# Shaping a minibinder for a RidA family protein

The target is a member of the RidA family, whose best-known proteins clear reactive intermediates of amino acid metabolism.

Target sequence: MKKYASTMPFPFSRAVEANGFLFLSGQLSMNETGEPVKGSVEEQTHLVLQNVETTLKACGSSFEKIVRITVWLSDMAHFQAFNNAYRTRFPDGFPARTTVVSRLAFDLDVEMEVQALA

The starting binder, a helical design of 64 residues: MRDDDNPEYYAELLELARRLIEKAERGELKNAREQFGSNEEAAAYYRNSYRRLRRRYLRALAAQ

Folding the sequences together gives this model.
């Protein structure tokens, strides 16, 4: 089991590798300095997906190795705008997905929890 | 799976909020003017976020 430390002083790993899989911590609409970015749902989705890709690359994986995403939306009314941005990042097929509604940190609208092949 | 009763989730967010408040007080938030109008307004926003998160954190601890 291999643990990839957070770039922040938090009591959790940014990713954990076990048995050929990576388990990523939830990704929010945050810029490179950890500041929330509260743009449109489409803008937040693109930034969250970019953050997922950055984390996967840091762990030696890639976006194409994603097997499952759990999506958290602040309101289901965001579903269409979310999907418009989301689908552009999977031209060769989609991973398994679950979408749920929940209040998110800092009044953000999109969060993703990702599992991938190592 | 998002769990509003998970105190570790809120502990992470409290630390992030504290760092954002500190950056705002030092005038170091890159997007403060665009999103809030000023670093002073950003600091006030994140202080309110911290108070709300702290209440949720304490509630999550009590639910264990």
């Amino acid at each position: 089991m291999k643990k990839y430390a957070s770039t922040m002083p938090f009591p959790f790993s940014r990713a954990v590798e076990a048995n050929g899989f990576l388990f990523l911590s939830g990704q929010l609409s945050m810029n490179e300095t950890g500041e929330p970015v509260k743009g449109s749902v489409e803008e937040q989705t693109h930034l969250v997906l970019q953050n997922v890709e950055t984390t996967l690359k840091a762990c030696g994986s890639s976006f194409e190795k994603i097997v499952r995403i759990t999506v958290w939306l602040s309101d289901m009314a965001h579903f269409q705008a979310f999907n418009n941005a989301y689908r552009t990042r999977f031209p060769d097929g989609f991973p398994a997905r679950t979408t749920v509604v929940s209040r998110l940190a800092f009044d953000l609208d999109v969060e993703m929890e990702v599992q991938a092949l190592a | 799976m998002r769990d509003d009763d998970n105190p570790e989730y809120y502990a992470e967010l409290l630390e992030l909020a504290r760092r954002l408040i500190e950056k705002a007080e030092r005038g170091e938030l890159k997007n403060a003017r665009e999103q809030f109008g000023s670093n002073e307004e950003a600091a006030a926003y994140y202080r309110n976020s911290y108070r709300r998160l702290r209440r949720r954190y304490l509630r999550a601890l009590a639910a264990q």

The site combines the target's strand residues, including W72, V100 and E111, with loops around positions 8–12, 26–38 and 103–107. It offers a mix of hydrophobic side chains, charges and backbone groups.

Each variant makes one or more replacements in the current lead, the best design so far, and is compared with it. All structures and binding effects here come from computation, not measurement.

## Variant 1: L20R/N31D/Y45F

This variant adds a positive charge to the binder's first helix and a negative one to its second, and removes a hydroxyl from its third. The starting design has no reliable placement on the target, so the old contacts are unknown. The change decreases predicted affinity. The variant's placement is also uncertain, leaving no contacts to explain why.

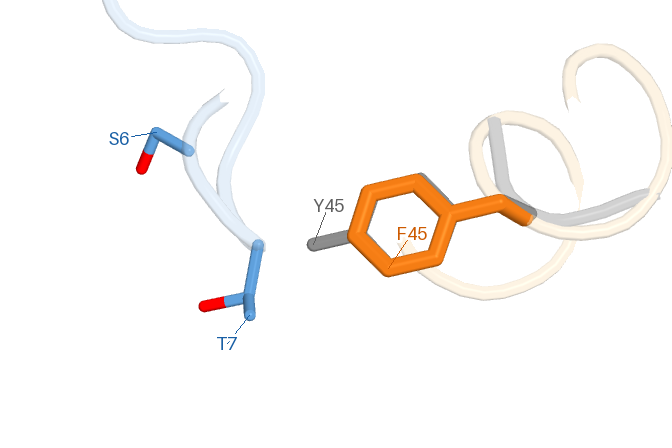
Y45F near target S6 and T7, with the old binder laid onto the new pose; the old side chain is gray, the new one orange and target residues blue. Dashes in these pictures mark polar contacts in a single prediction; the description keeps to bonds found in a majority of the models.

## Variant 2: A17L/K23H/Q35E

In the binder's first helix, alanine grows to leucine and lysine becomes histidine, while the second helix gains an acid. This variant is predicted to engage the target less strongly than the current lead. Neither docks convincingly, so the cause stays open.

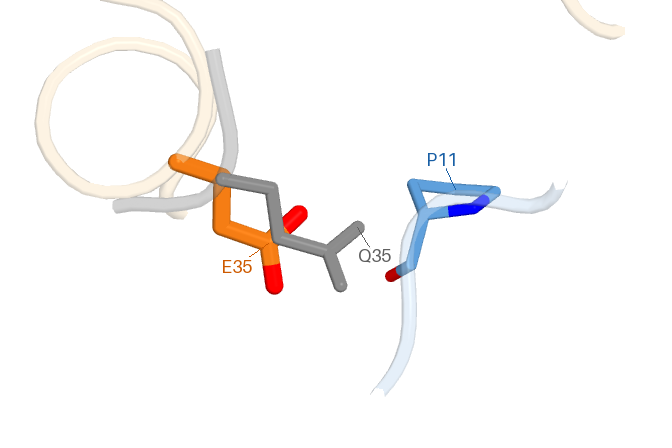
Q35E near target P11, with the old binder laid onto the new pose.

## Variant 3: M1V/R19L/L20T

Valine replaces the binder's opening methionine, and neighboring first-helix positions become leucine and threonine. Our model suggests that this hinders recognition of the target. Threonine generally suits helices less well than leucine, but there are no dependable contacts to interpret.

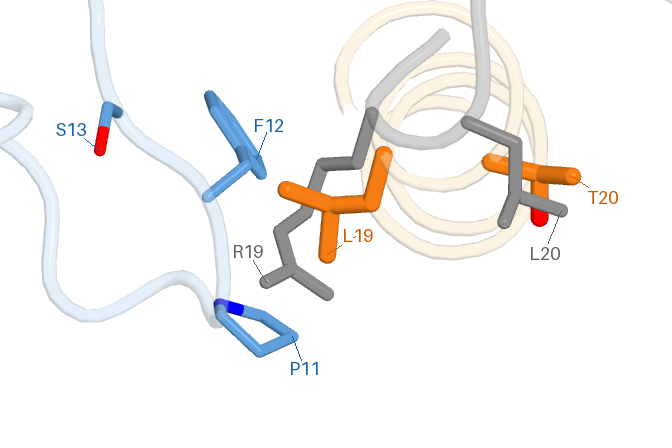
L20T and R19L near target P11, F12 and S13, with the old binder laid onto the new pose.

## Variant 4: L29G/N31D

A leucine in the loop after the binder's first helix becomes flexible glycine, and a nearby asparagine becomes aspartate. Together they lower predicted affinity. Again, no clear binding arrangement emerges to explain the result.

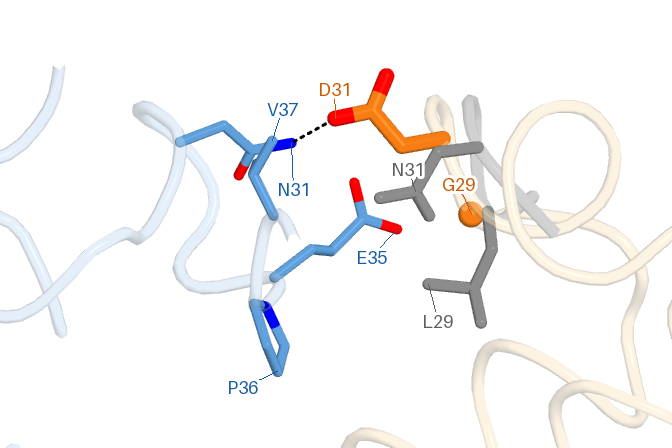
N31D and L29G in the binder, beside target N31, E35, P36 and V37.

## Variant 5: L20A/K23E/K30R

These replacements shorten a leucine and reverse a charge in the binder's first helix, and swap lysine for arginine in the following loop. The variant is expected to engage the target less strongly than the current lead. Its position is unresolved, and the starting design stays in place.

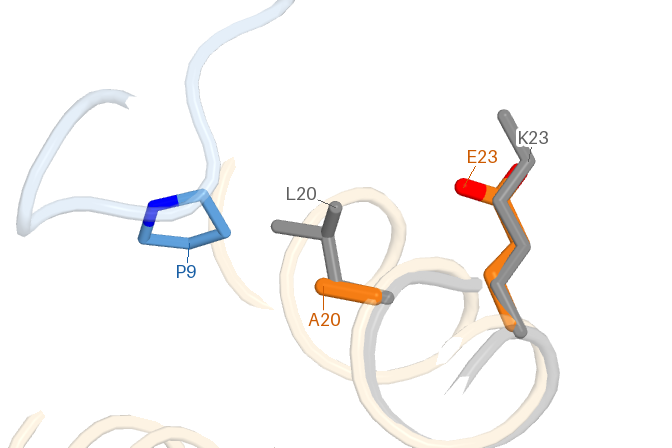
L20A and K23E near target P9, with the old binder laid onto the new pose.

## Variant 6: D5Y/Y9R

The binder's opening loop trades aspartate for tyrosine, and its first helix trades tyrosine for arginine. Neither old residue has a known partner. Our model suggests that the pair enhances recognition, and this becomes the current lead.

The binder now has a defined placement. Its Y5 rests against target L104 and hydrogen-bonds to target E111 and the backbone of A105. Its R9 forms a salt bridge with the same E111 and lies against target G26, hydrogen-bonding to that backbone. Removing an acid and offering two hydrogen-bond donors to a glutamate plausibly anchors this end, though neither replacement is tested alone.

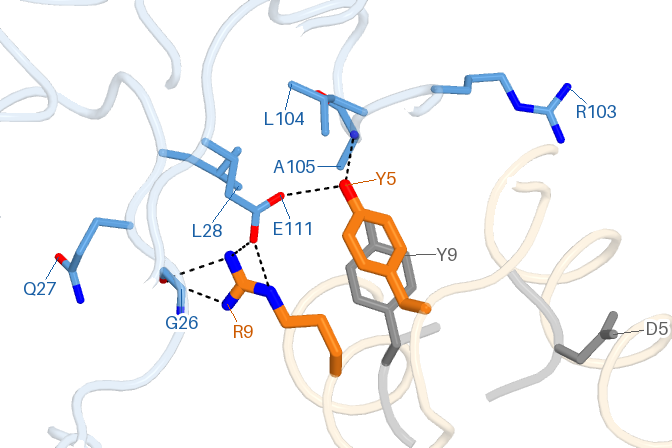
Y9R and D5Y among target G26, L104, A105, E111 and their neighbors.

## Variant 7: R19L/L20E/R52Y

In the current lead, R19 touches target M8, L20 sits against target E35, P36 and F106, and R52 forms a salt bridge with target D107. Replacing all three sharply decreases predicted affinity, and the binder loses its defined placement.

Glutamate at binder position 20 would put a charge beside both an acid and a hydrophobic patch, while tyrosine at 52 cannot keep the salt bridge. Either could contribute.

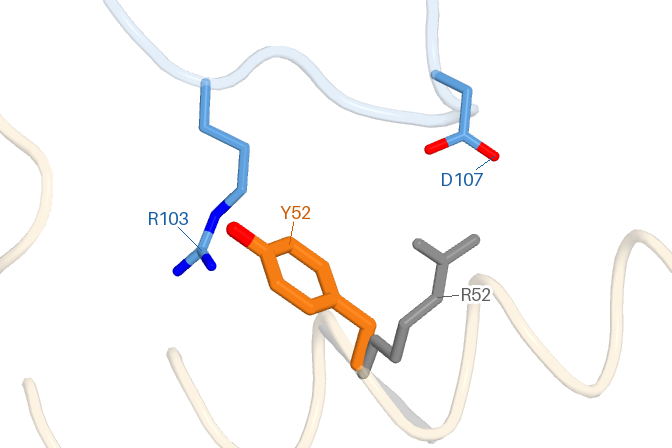
R52Y near target R103 and D107, with the variant laid onto the earlier pose.

## Variant 8: A17L

The binder's A17, in the first helix, rests its methyl group against target F106. The leucine variant is predicted to engage the target far less strongly than the current lead, and no longer docks reliably.

This time a single replacement is responsible. Leucine is normally a good partner for an aromatic ring, so the likely problem is size: alanine may let the helix approach more closely than leucine allows.

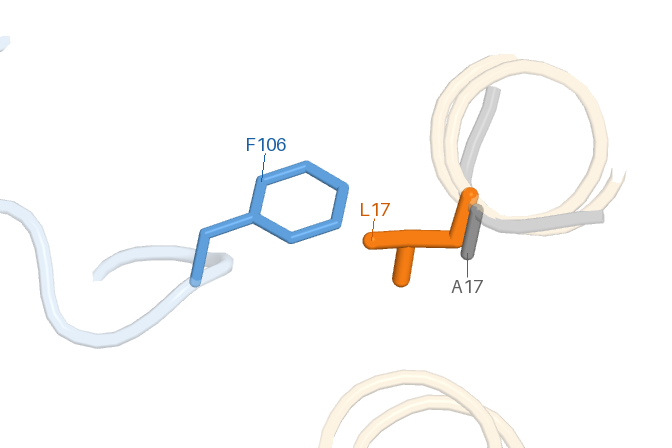
A17L beside target F106, with the variant laid onto the earlier pose.

## Variant 9: Y5G/E15H/L16A

Binder Y5 contacts target L104, A105 and E111. Along the binder's first helix, E15 touches target F10, and L16 touches target M30 and F106. Our model suggests that these replacements hinder recognition.

The new contacts are uncertain. Glycine removes the tyrosine's ring and hydroxyl, and alanine removes most of the leucine, so lost packing and hydrogen bonds are a reasonable explanation.

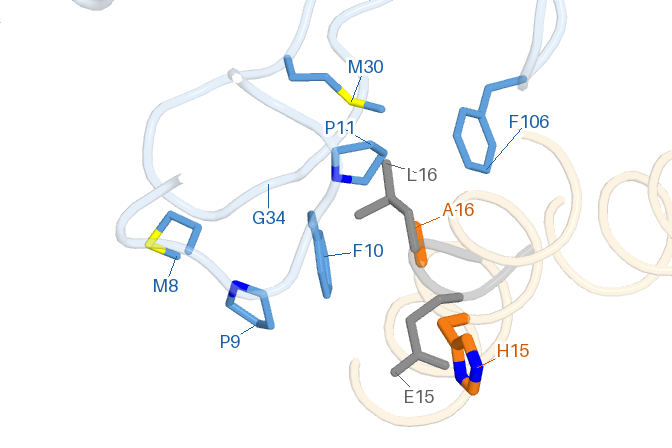
L16A and E15H with target residues including F10, M30 and F106.

## Variant 10: R2M/Y45Q/S49Y

Binder R2 lies against target W72 and S102. In the binder's third helix, Y45 hydrogen-bonds to target K38, D107 and the backbone of F106, while S49 touches that same phenylalanine. The change greatly decreases predicted affinity, leaving no trustworthy placement.

Tyrosine may be too large for the space serine occupies, and glutamine gives up an aromatic surface. Their effects cannot be separated from that of R2M.

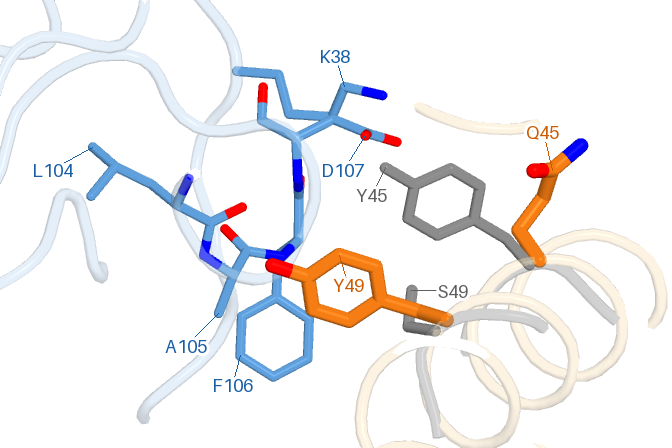
S49Y and Y45Q near target K38, F106 and D107, with the variant laid onto the earlier pose.

## Variant 11: L20Q/K30E/Q35P

Binder L20 covers target E35, P36 and F106. The backbone of binder K30 hydrogen-bonds to target E35, and binder Q35 bonds to the target backbone at P36 and K38. This variant is expected to engage the target much less strongly than the current lead.

It finds no settled position. Proline probably disturbs the second helix as well as removing glutamine's hydrogen bonds, and L20Q makes a hydrophobic contact polar.

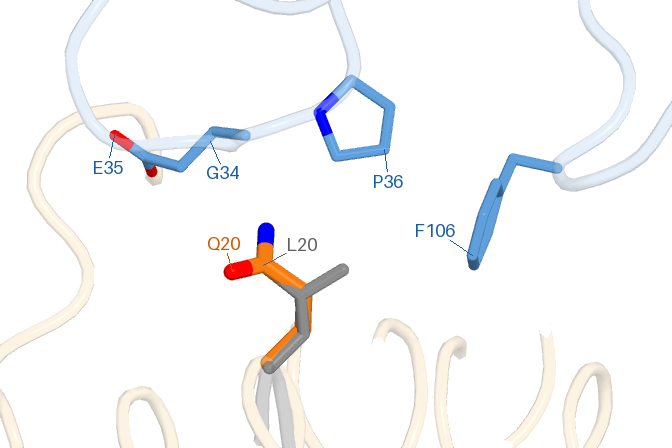
L20Q near target G34, E35, P36 and F106, with the variant laid onto the earlier pose.

## Variant 12: K23R/N31T/Y45F

Binder K23 only grazes target T33, and binder N31 leans on target E35, bonding to it through its own backbone. Binder Y45 hydrogen-bonds to target K38, F106 and D107. Our model suggests that these replacements greatly enhance recognition, and all three carry forward.

The new R23 reaches the backbone of target T33 and forms a salt bridge with target E35, to which binder T31 adds a side-chain hydrogen bond. Binder F45 gives up the hydroxyl's bonds but sits against target K38, F106 and D107. Elsewhere, binder Q35 and F36 close in on target K38, and binder Y5 shifts from target L104 and A105 toward E111.

A better grip on target E35 is a plausible reason, though the credit belongs to the set. Y45F also appears in variant 1, with different companions and no defined interface to build on.

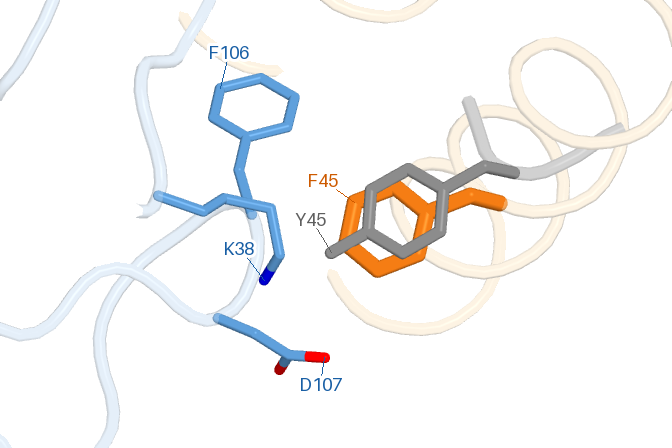
Y45F beside target K38, F106 and D107.

## Variant 13: K30E/E34K/N39Q

Binder K30 forms a salt bridge with target E32 and a backbone hydrogen bond to target E35. Binder E34 and N39 have no consistent target partner. The change increases predicted affinity, making this the current lead.

The local contacts do not explain why. Binder E30 keeps the backbone bond but loses the salt bridge and sits near the like-charged target E35, while binder K34 and Q39 still make no lasting contact. The benefit may be indirect: binder Y5 regains target L104 and A105, and binder L53 now touches A105 too.

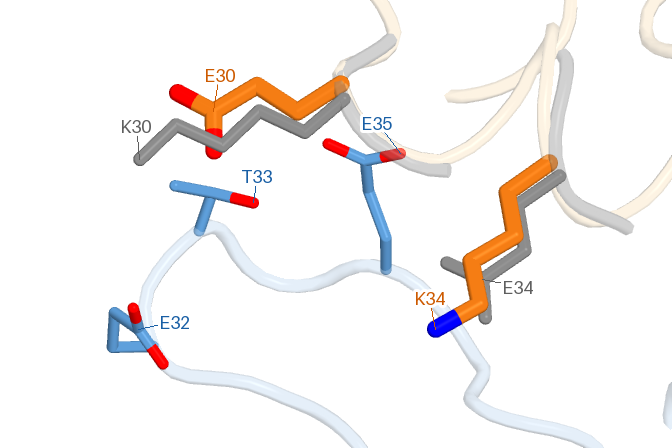
K30E and E34K with target E32, T33 and E35.

## Variant 14: R2M/D4F/Y5W

In the binder's opening loop, R2 touches target W72 and V100, D4 brushes target W72 and S102, and Y5 contacts target W72, L104, A105 and E111. The variant is predicted to engage the target far less strongly than the current lead.

Its docking becomes uncertain. Tryptophan is bulkier than tyrosine and lacks its hydroxyl, so it probably cannot reproduce the same bonds. Making two charged loop residues hydrophobic may add to the cost.

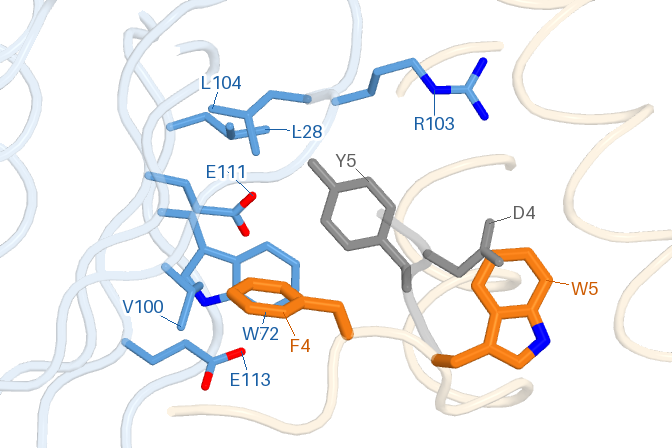
Y5W and D4F near target W72, V100, L104 and E111, with the variant laid onto the earlier pose.

## Variant 15: L29Y/S49F/R56E

Binder L29 touches target E35, binder S49 touches target F106, and binder R56 lies along target R103, bonding to its backbone despite their like charges. Our model suggests that the replacements severely hinder recognition.

No reliable arrangement remains. As in variant 10, a large ring at binder position 49 may crowd target F106. Glutamate looks attractive beside target R103, but its side chain cannot donate the hydrogen bond that arginine does.

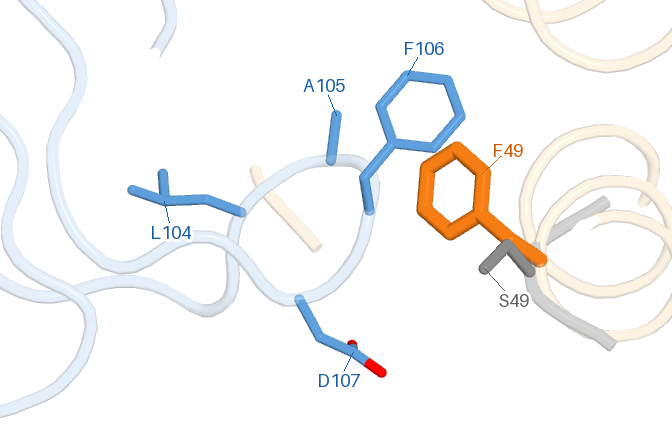
S49F beside target L104, A105, F106 and D107.

## Variant 16: R2T/R23N/R52H

Three binder arginines change: R2 contacts target W72 and V100, R23 holds target T33 and E35, and R52 pairs with target D107. The replacements steeply decrease predicted affinity and leave the placement unclear. Asparagine and histidine are shorter and usually neutral, so the loss of salt bridges is a likely cause.

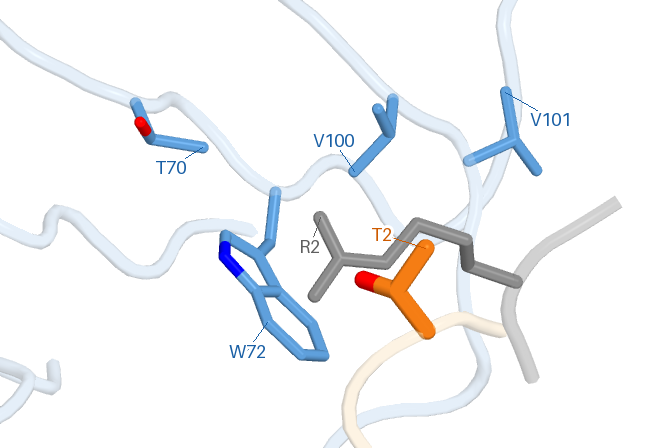
R2T near target T70, W72, V100 and V101, with the variant laid onto the earlier pose.

## Variant 17: N6T

Binder N6 sits in the loop before the first helix and makes no persistent contact with the target. The threonine variant is predicted to engage the target more strongly than the current lead, and is carried forward.

Threonine has no steady partner either, but the backbone of binder D3 gains a hydrogen bond to target S102. The replacement may help by adjusting the shape of the loop.

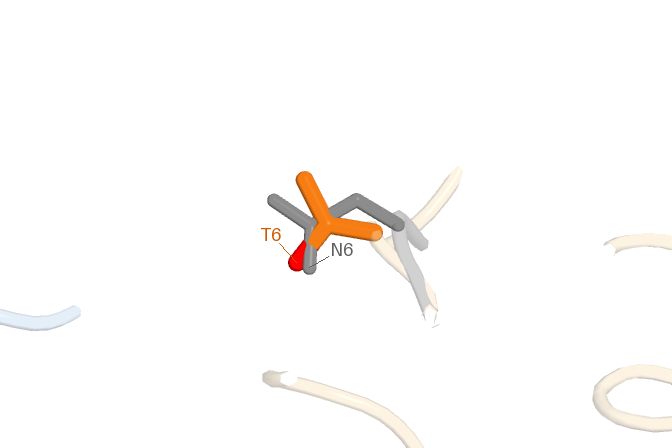
N6T, with no target residue close enough to be drawn.

## Variant 18: Y5F/A11M/S49H

Binder Y5 nestles against target W72, L104 and E111, hydrogen-bonding to E111 and the backbone of A105. Binder A11 has no regular partner, and binder S49 touches target F106. Our model suggests that this combination strongly hinders recognition.

The new contacts cannot be assigned. Phenylalanine lacks the hydroxyl behind tyrosine's bonds, and histidine is another ring at binder position 49, so lost bonding, crowding or both may be responsible.

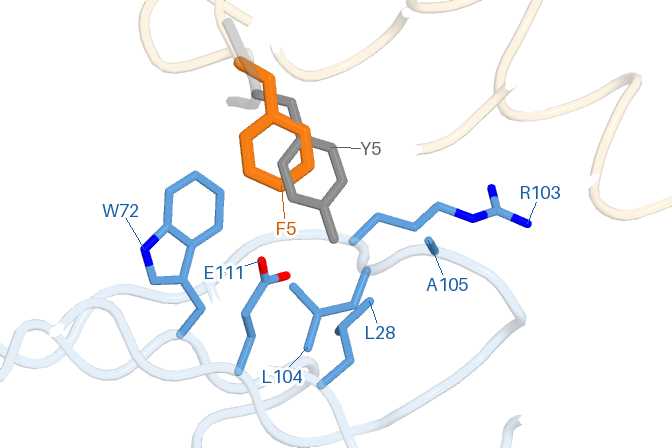
Y5F near target W72, L104, A105 and E111, with the variant laid onto the earlier pose.

## What this target wants from a binder

The best design overall is variant 17, which carries D5Y/N6T/Y9R/K23R/K30E/N31T/E34K/N39Q/Y45F. It is predicted to bind far better than the starting design, through a confidently modelled interface.

Final sequence: MRDDYTPERYAELLELARRLIERAERGELETARKQFGSQEEAAAFYRNSYRRLRRRYLRALAAQ

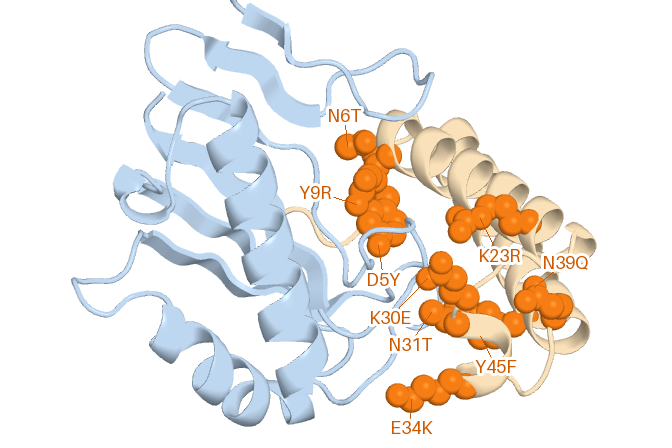
The whole final complex, with the target pale blue, the binder pale orange and side chains that differ from the start as orange spheres.

The predictions favor a snug enclosure for target F106. The binder builds it from leucines at 16 and 20, aromatic rings at 45 and 46, and small side chains at 17 and 49.

Around that patch, they favor partners for the target's acids: binder Y5 and R9 for target E111, binder R23 and T31 for target E35, and binder R52 for target D107. Binder Q35 and R56 add hydrogen bonds to the target backbone, and threonine at binder position 6 appears to help indirectly.

The predictions disfavor leucine at binder position 17. With less certainty, because these replacements come in groups, they also argue against rings at 49, polar residues at 20, proline at 35, and giving up the tyrosine at 5 or the arginines at 23, 52 and 56.